# Antibody Fv variants against a KTSC domain-containing protein

The target is a KTSC domain-containing protein from Bacteroidota; the sequence used may represent one domain of it.

Target sequence: MIQMRRKRLTNKNKIYTPGSETTISLNYSPVSEVLEVEFTGGKIYHYLHVRPEVWEDYKTEVRMGGSSGAFVNARIKPFYDPVRLE

The site combines a helical surface, adjoining loops and aromatic residues on nearby strands. The binder is an antibody Fv.

Starting design: VH: QVQLVQSGAEVKKPGASVKVSCKASGYGSLKEVMNWVRQAPRQGLEWMGMIQPYDGLTRYAQKFKDRVTMTRDTSTSTVYMELSSLRSEDTAVYYCARDSPVTDEDFAIVYWGQGTLVTVSS VL: DIVMTQTPLSLSVTPGQPASISCRSSESLVDPGGGTYLYWYLHKPGQPPQLLIYLVSNRFSGVPDRFSGSGSGTDFTLKISRVEAEDVGVYYCMQTATGRNTFGGGTKVEIK

This is the structural model for those sequences.
């Protein structure tokens, strides 16, 4: 059986969220439109088909001192299906 | 304090469409999702879908995905639910229901509109 | 979509006695962040539904402490330690774990 494993995105767009109780890091690929979220429990997920505008909003929220956990719970998880990295 | 005011009752024939509006007073948060839930006579609550008013993203229950469209007008703090190809089984009270923070990071449906009766009869 | 199954369909309870409502999901309600997205609502006659319990076991503001929620994974319970007349209505569990939310079928609670 051939099994394709999804890999972490390159670090080009990666940002760390050390002030968050929910997330460790966020990353995004504008070419594939994939949002990568590393949660504080150590699990890493991809959210597919996330448009660049949503990524810019996420970055802005974090840069302005807003909650990464609130953003992911309000804007990402309800609308995008997670894919776990293994 | 948030209030949700829905448009008035409607009577429709089978095959028609209905568009129900839901206006939020005190609307300001771009993070709060608006849900649509219906209840047919002698039936339970049935979730139809939701819209994120900030960016217009939607997700629909599989049962309704081919007949429902949800839209918003941010200038009037109003969301809309349109259900097409109506049948008698679509006779129900339709509610808009808004997510609200219950913790710093978590949300739940807290605010409900008064409901809109849609009657589908030949 | 996740199917939510409630039991019983109805309860007839003597005032002051306990009530217990079960909710079972067809899939786990635990999401990637570890949260469990199970909620309880009460729909009283003539009123919109009201939130009782969020995230399995947390009482919403203003909800009396006679209401408690518990459970994990796919099996959840709402308990009312002493049913009062104002508790009459239909109770629903609801999940938001997948972004396609679903309600349980409802449990009607009546006073006998």
């Amino acid at each position: 059986m051939i099994q394709m494993r999804r890999k972490r995105l390159t670090n080009k767009n990666k940002i760390y969220t050390p002030g968050s109780e929910t997330t460790i890091s966020l990353n995004y690929s504008p070419v594939s439109e994939v949002l990568e979220v590393e949660f504080t429990g150590g699990k890493i997920y991809h959210y597919l088909h996330v448009r660049p505008e949503v990524w810019e909003d996420y970055k802005t929220e974090v840069r302005m001192g807003g909650s990464s956990g609130a953003f992911v719970n309000a804007r990402i998880k309800p609308f995008y299906d997670p894919v776990r990295l293994e | 304090q948030v209030q949700l005011v829905q448009s008035g009752a409607e009577v429709k024939k089978p095959g028609a469409s209905v568009k129900v509006s839901c206006k939020a007073s005190g609307y300001g948060s771009l993070k709060e999702v608006m849900n649509w839930v219906r209840q047919a006579p002698r039936q339970g609550l049935e979730w139809m879908g939701m819209i994120q008013p900030y960016d217009g993203l939607t997700r629909y229950a599989q049962k309704f995905k081919d007949r429902v469209t949800m839209t918003r007008d941010t200038s009037t703090s109003t969301v809309y639910m349109e259900l097409s190809s109506l049948r008698s089984e679509d006779t129900a009270v339709y509610y808009c229901a808004r997510d609200s923070p219950v913790t710093d990071e978590d949300f739940a449906i807290v605010y409900w509109g008064q409901g809109t009766l849609v009657t589908v009869s030949s | 979509d996740i199917v939510m199954t409630q039991t019983p369909l109805s309860l007839s309870v003597t005032p002051g006695q306990p009530a217990s409502i079960s909710c079972r999901s067809s899939e786990s309600l635990v999401d990637p962040g570890g949260g469990t997205y199970l909620y309880w609502y009460l729909h009283k006659p003539g009123q919109p539904p009201q939130l009782l319990i969020y995230l399995v076991s947390n009482r919403f503001s203003g909800v009396p402490d006679r209401f408690s929620g518990s459970g994990s994974g796919t099996d959840f319970t709402l308990k009312i330690s002493r049913v009062e007349a104002e508790d009459v209505g239909v109770y629903y569990c609801m999940q938001t774990a997948t972004g396609r939310n679903t309600f349980g079928g409802g449990t009607k609670v009546e006073i006998k």

All structures and effects on binding described here come from computation rather than experiment. Binder residues carry the prefix H: (heavy chain) or L: (light chain), target residues carry none, and numbering is sequential along each chain. Each candidate is made from and compared with the reference, the best design so far, beginning with the starting design.

## 1. H:E105→L

H:E105→L, in CDR-H3, is predicted to diminish binding. The glutamate hydrogen-bonds to T22 and S67, rests against G69 and bonds to N73 through its backbone. The candidate cannot be placed reliably on the target, but leucine has no polar side-chain group and probably suits these hydroxyl-bearing loop residues poorly.

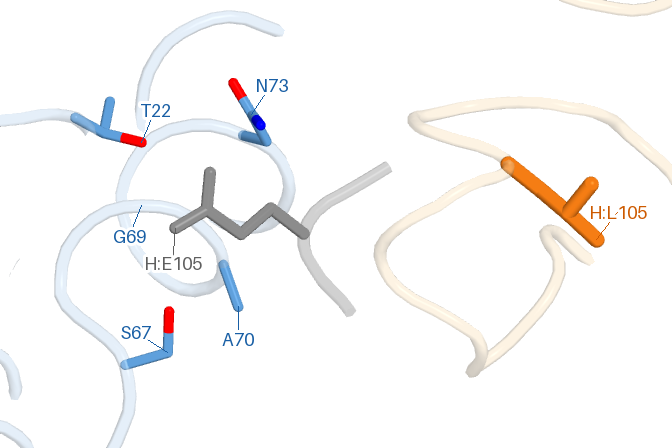
H:E105→L overlaid on the reference pose near T22, S67, G69 and N73, with the old side chain gray, the new one orange and target residues blue. These views use one predicted model apiece and draw its polar contacts as dashes; the discussion ignores those that don't recur across predictions.

## 2. L:P32→N

With L:P32→N, in CDR-L1, predicted affinity is lower. Proline sits against a hydrophobic patch formed by F39, Y45 and P82. The asparagine's position is uncertain, although a polar amide is plausibly a poor partner for these rings.

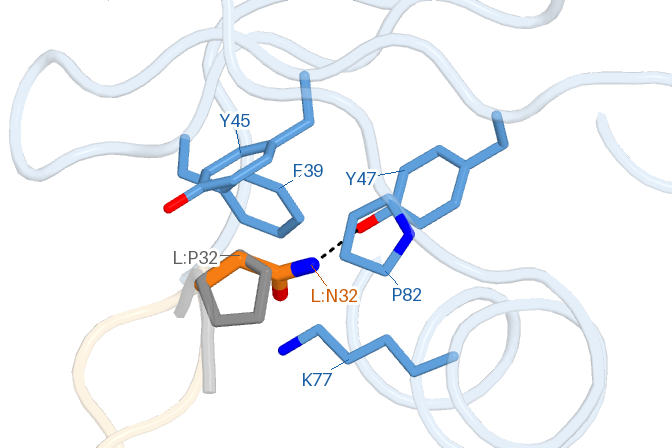
L:P32→N beside target F39, Y45 and P82.

## 3. H:R59→N/H:F107→H

The pair H:R59→N/H:F107→H is inferior by the score. In CDR-H2, the arginine lies against F79, hydrogen-bonds to its backbone and forms a salt bridge with D81; in CDR-H3, the phenylalanine covers A74. No dependable complex emerges. Asparagine lacks arginine's reach and charge, and histidine is more polar than phenylalanine, so either edit could be responsible.

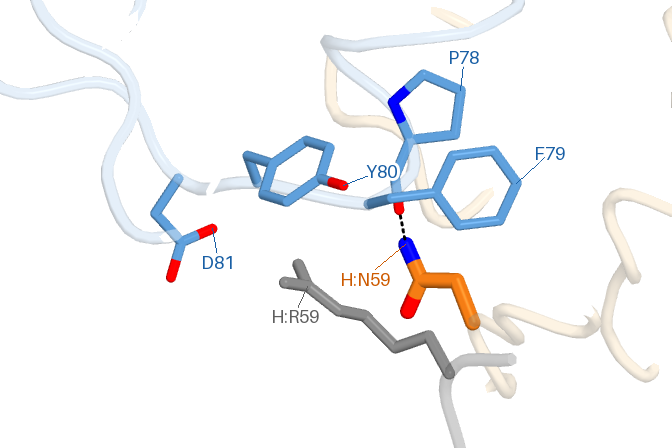
H:R59→N with target P78, F79, Y80 and D81.

## 4. L:P32→L

L:P32→L leaves predicted affinity essentially unchanged, and the starting design remains the reference. Leucine keeps the contacts with Y45 and P82, loses F39 and adds a backbone hydrogen bond to Y45. Elsewhere, H:E105 loses its bond to S67. These gains and losses may roughly cancel.

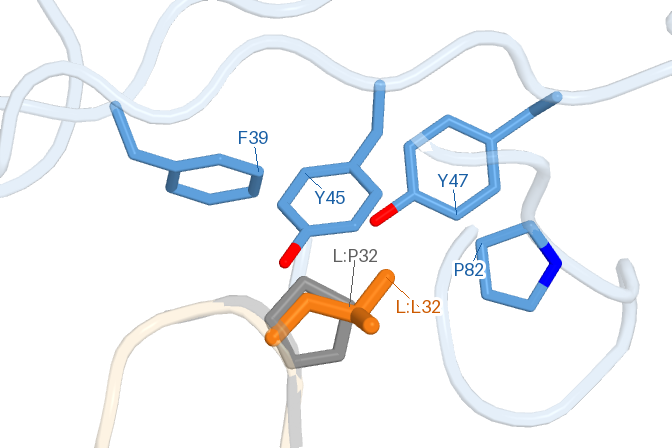
L:P32→L near target F39, Y45 and P82.

## 5. H:K31→Y/L:D31→S

The candidate carrying H:K31→Y/L:D31→S is expected to be a stronger binder and becomes the reference. In CDR-H1, lysine has no persistent partner, whereas tyrosine hydrogen-bonds to E61 and lays its ring against F71 and R75 on the helical surface.

In CDR-L1, serine gives up the aspartate's packing and salt bridge with K77 and only grazes that residue. K77 instead gains hydrogen bonds with L:Y37 and the backbone of L:P32. Both the added aromatic contact and this rearrangement could help; neither edit is tested alone.

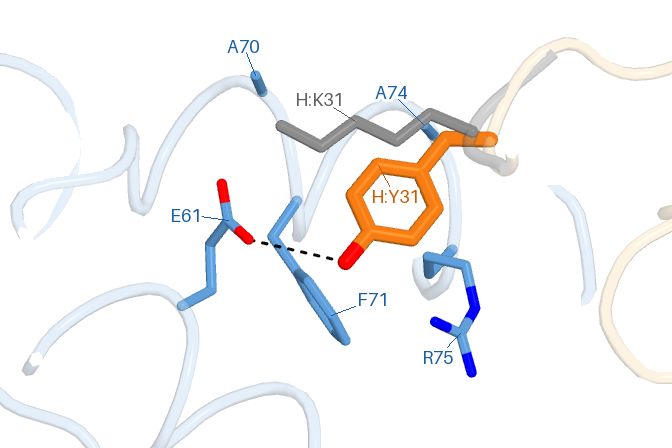
H:K31→Y with target E61, F71, A74 and R75.

## 6. H:D106→Q

H:D106→Q, in CDR-H3, is predicted to boost binding and is carried forward. Aspartate hydrogen-bonds to N73, while glutamine makes only marginal contact with it, so the contacts do not explain the gain. One possibility is that a neutral amide costs less than a carboxylate to withdraw from water.

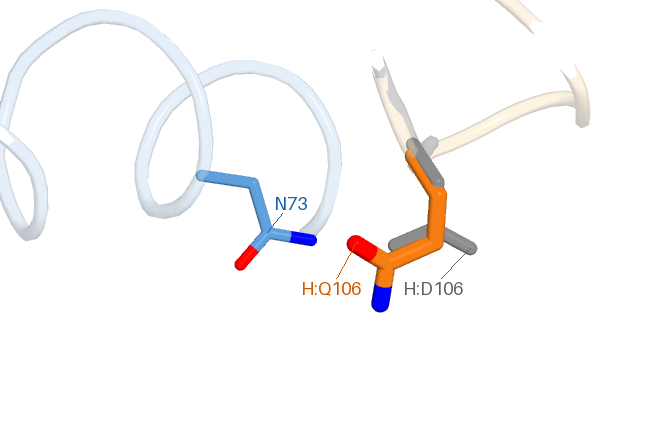
H:D106→Q next to target N73.

## 7. L:P32→I

With L:P32→I, the Fv is predicted to bind more weakly. Isoleucine preserves proline's contacts with F39, Y45 and P82 and the backbone bond to K77, but L:Y37 loses its own hydrogen bond to K77. The β-branched residue may shift CDR-L1, which suggests that hydrophobicity alone is insufficient here.

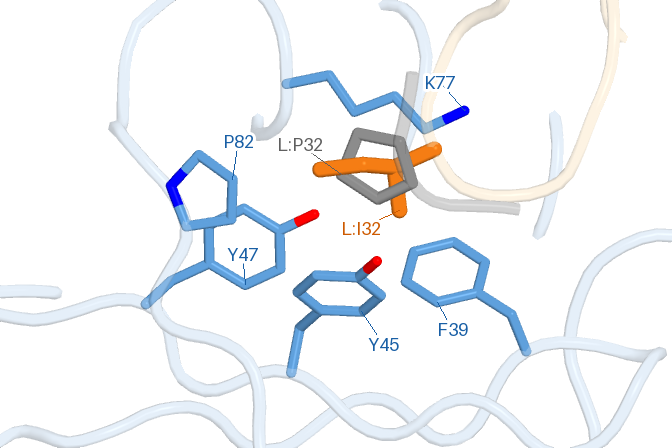
L:P32→I among target F39, Y45, K77 and P82.

## 8. H:R59→Y/L:G99→R

Predicted affinity is far lower for H:R59→Y/L:G99→R. In the reference, H:R59 engages F79 and D81, and the CDR-L3 glycine just brushes P78. The candidate's binding mode is unresolved. Tyrosine cannot form the salt bridge to D81, and arginine may be too large for the glycine's space, but the two effects cannot be separated.

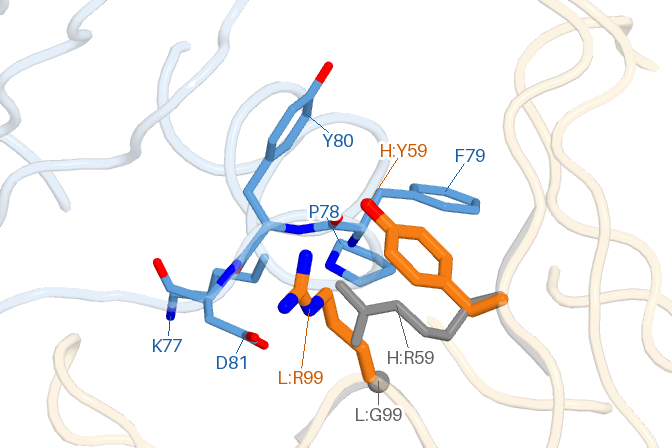
H:R59→Y/L:G99→R superimposed on the reference pose, with target P78, F79 and D81.

## 9. H:F107→L

H:F107→L is predicted to diminish binding sharply. In the current reference, the phenyl ring lies across the helical residues A70 and A74. Leucine yields no trustworthy placement despite also being hydrophobic. The small alanine side chains likely leave a shallow surface that a broad, flat ring covers better.

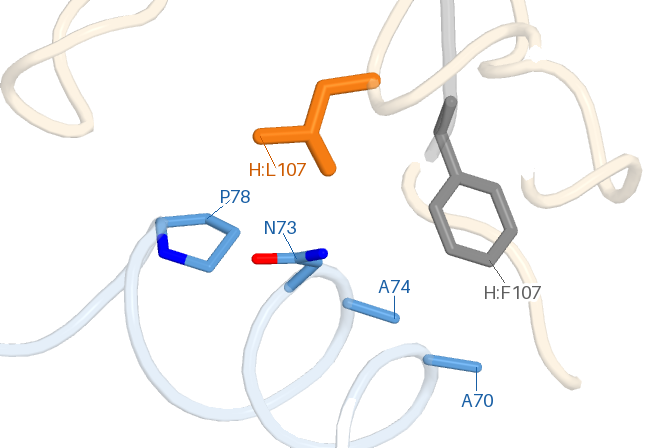
H:F107→L laid over the reference pose, near target A70, N73 and A74.

## 10. H:Q52→I

The CDR-H2 edit H:Q52→I is far inferior by the score. Glutamine contacts both R75 and F79, whereas the isoleucine's contacts cannot be assigned with confidence. Branching near the backbone may crowd a space suited to a slender side chain, and a polar tip may be a better neighbour for the charge of R75.

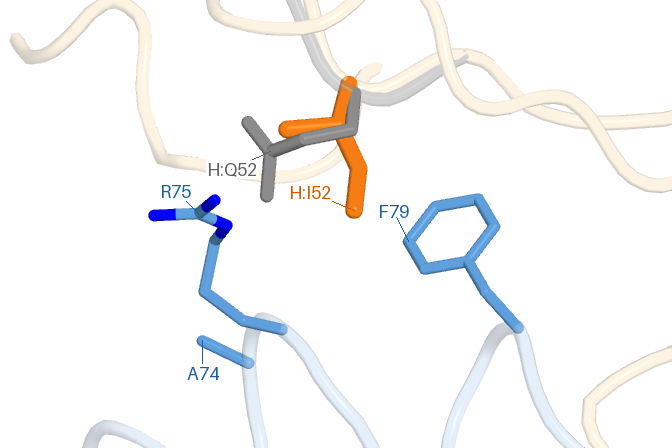
H:Q52→I overlaid on the reference pose, with target A74, R75 and F79.

## 11. H:T58→V/L:G33→L

H:T58→V/L:G33→L is expected to give a weaker binder. In CDR-H2, threonine and valine alike scarcely reach F79. In CDR-L1, glycine only skims F39 and Y45, while leucine settles against F39. L:Y37 gains packing with K77, but L:S31 and the L:P32 backbone lose the hydrogen bonds they make to K77 in the reference. These losses may outweigh the added packing, though neither edit is isolated.

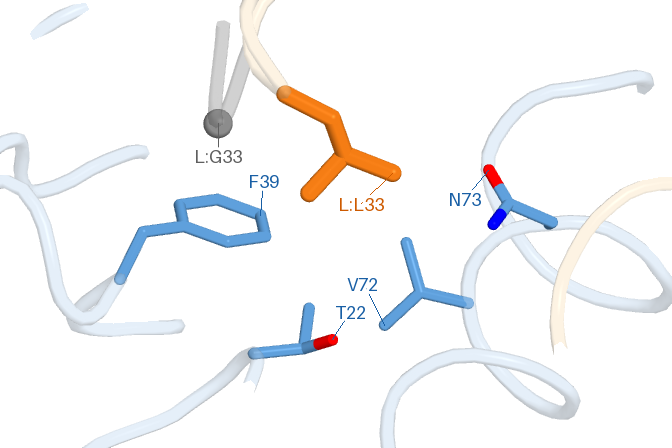
L:G33→L with target T22, F39, V72 and N73.

## 12. H:Y54→E/H:F107→E

With H:Y54→E/H:F107→E, the Fv is predicted to bind much more weakly. The edits remove the CDR-H2 ring that leans on R75 and the CDR-H3 ring over A70 and A74, and no reliable arrangement results. A carboxylate seems ill suited to the alanine surface, consistent with the sensitivity seen in candidate 9. The contribution of H:Y54→E is unknown.

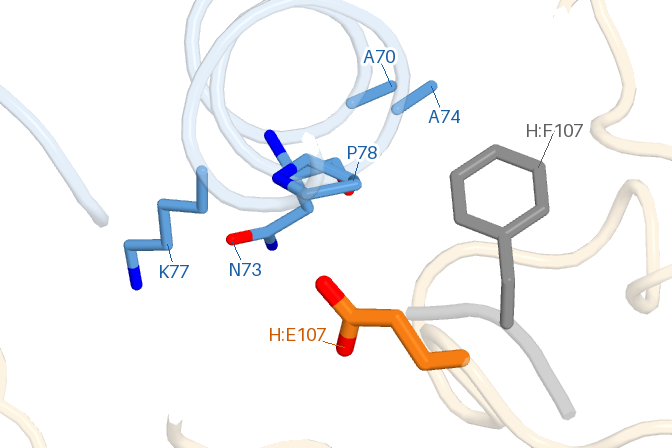
H:F107→E superimposed on the reference pose, near target A70, A74 and K77.

## 13. H:L57→I/L:Y37→W

H:L57→I/L:Y37→W is expected to produce a far weaker binder. The CDR-H2 leucine nestles against F79 and Y80, and the CDR-L1 tyrosine hydrogen-bonds to N73 and K77. The new contacts are uncertain. Tryptophan adds bulk and lacks the hydroxyl, while isoleucine alters the shape presented to the aromatic pair; either could disrupt the interface.

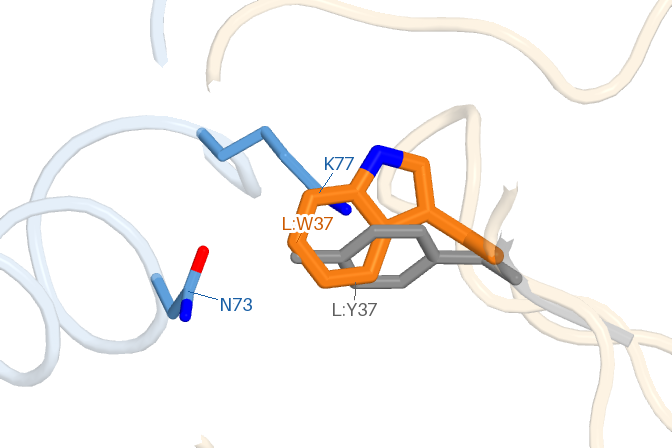
L:Y37→W beside target N73 and K77.

## 14. H:V33→N

H:V33→N, in CDR-H1, is superior by the score and enters the reference. Like valine, asparagine contacts F79, but it also hydrogen-bonds to the backbone of A74. The gain probably comes from satisfying a main-chain polar group without sacrificing packing.

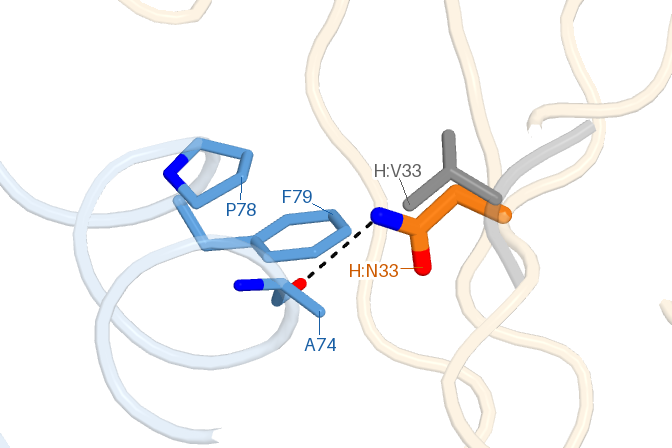
H:V33→N with target A74, P78 and F79.

## 15. H:D55→A/H:L57→I

For the CDR-H2 pair H:D55→A/H:L57→I, predicted affinity is much lower. Alanine cannot replace the aspartate's salt bridge to R75, and isoleucine may fit F79 and Y80 less well than leucine, though the modelled complex is too uncertain to confirm this. H:L57→I also occurs in candidate 13, which makes it suspect, but it is never tested alone.

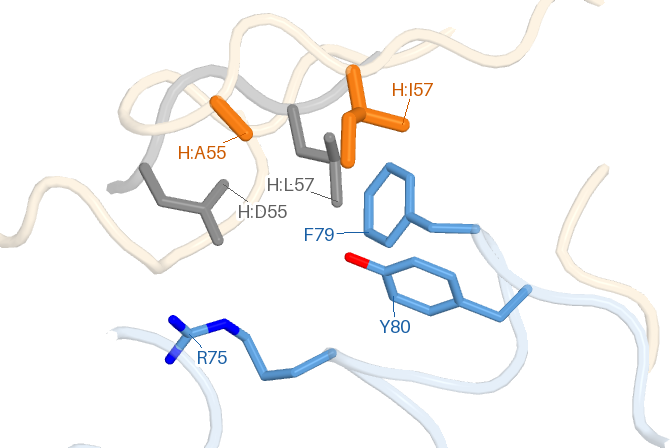
H:D55→A/H:L57→I near target R75, F79 and Y80.

## Overall best design and interface preferences

Candidate 14 is the best overall. It carries H:K31→Y/H:V33→N/H:D106→Q/L:D31→S, has a confidently modelled interface and is predicted to bind far more tightly than the starting design.

Final design: VH: QVQLVQSGAEVKKPGASVKVSCKASGYGSLYENMNWVRQAPRQGLEWMGMIQPYDGLTRYAQKFKDRVTMTRDTSTSTVYMELSSLRSEDTAVYYCARDSPVTDEQFAIVYWGQGTLVTVSS VL: DIVMTQTPLSLSVTPGQPASISCRSSESLVSPGGGTYLYWYLHKPGQPPQLLIYLVSNRFSGVPDRFSGSGSGTDFTLKISRVEAEDVGVYYCMQTATGRNTFGGGTKVEIK

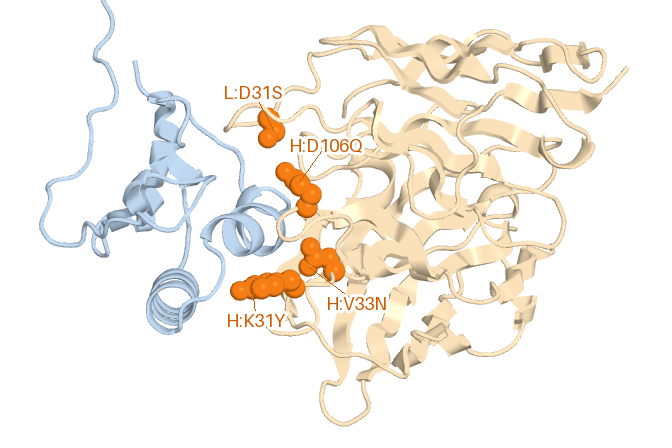
The whole final complex, with the target pale blue, the binder pale orange and side chains that differ from the start as orange spheres.

The predictions favor a heavy chain that surrounds F79 with H:N33, H:M50, H:Q52, H:L57 and H:R59, with the small amide at H:33 also bonding to the A74 backbone. Complementary charges flank this cluster: arginine at H:59 for D81 and aspartate at H:55 for R75. The helical surface suits aromatic rings, notably phenylalanine at H:107 over A70 and A74, and apparently tyrosine at H:31 beside E61 and F71. In CDR-H3, glutamate at H:105 supplies hydrogen bonds to T22 and S67, while neutral glutamine is preferred to aspartate at H:106.

On the light chain, the predictions favor proline at L:32 against F39, Y45 and P82, with leucine tolerated in the starting design, together with hydrogen bonds to K77 from L:S31, L:Y37 and the L:P32 backbone. They disfavor leucine at H:105 or H:107, isoleucine at H:52, and asparagine or isoleucine at L:32. Paired edits argue, less directly, against removing the heavy-chain salt bridges, reshaping H:L57 or adding bulk at L:33, L:37 and L:99.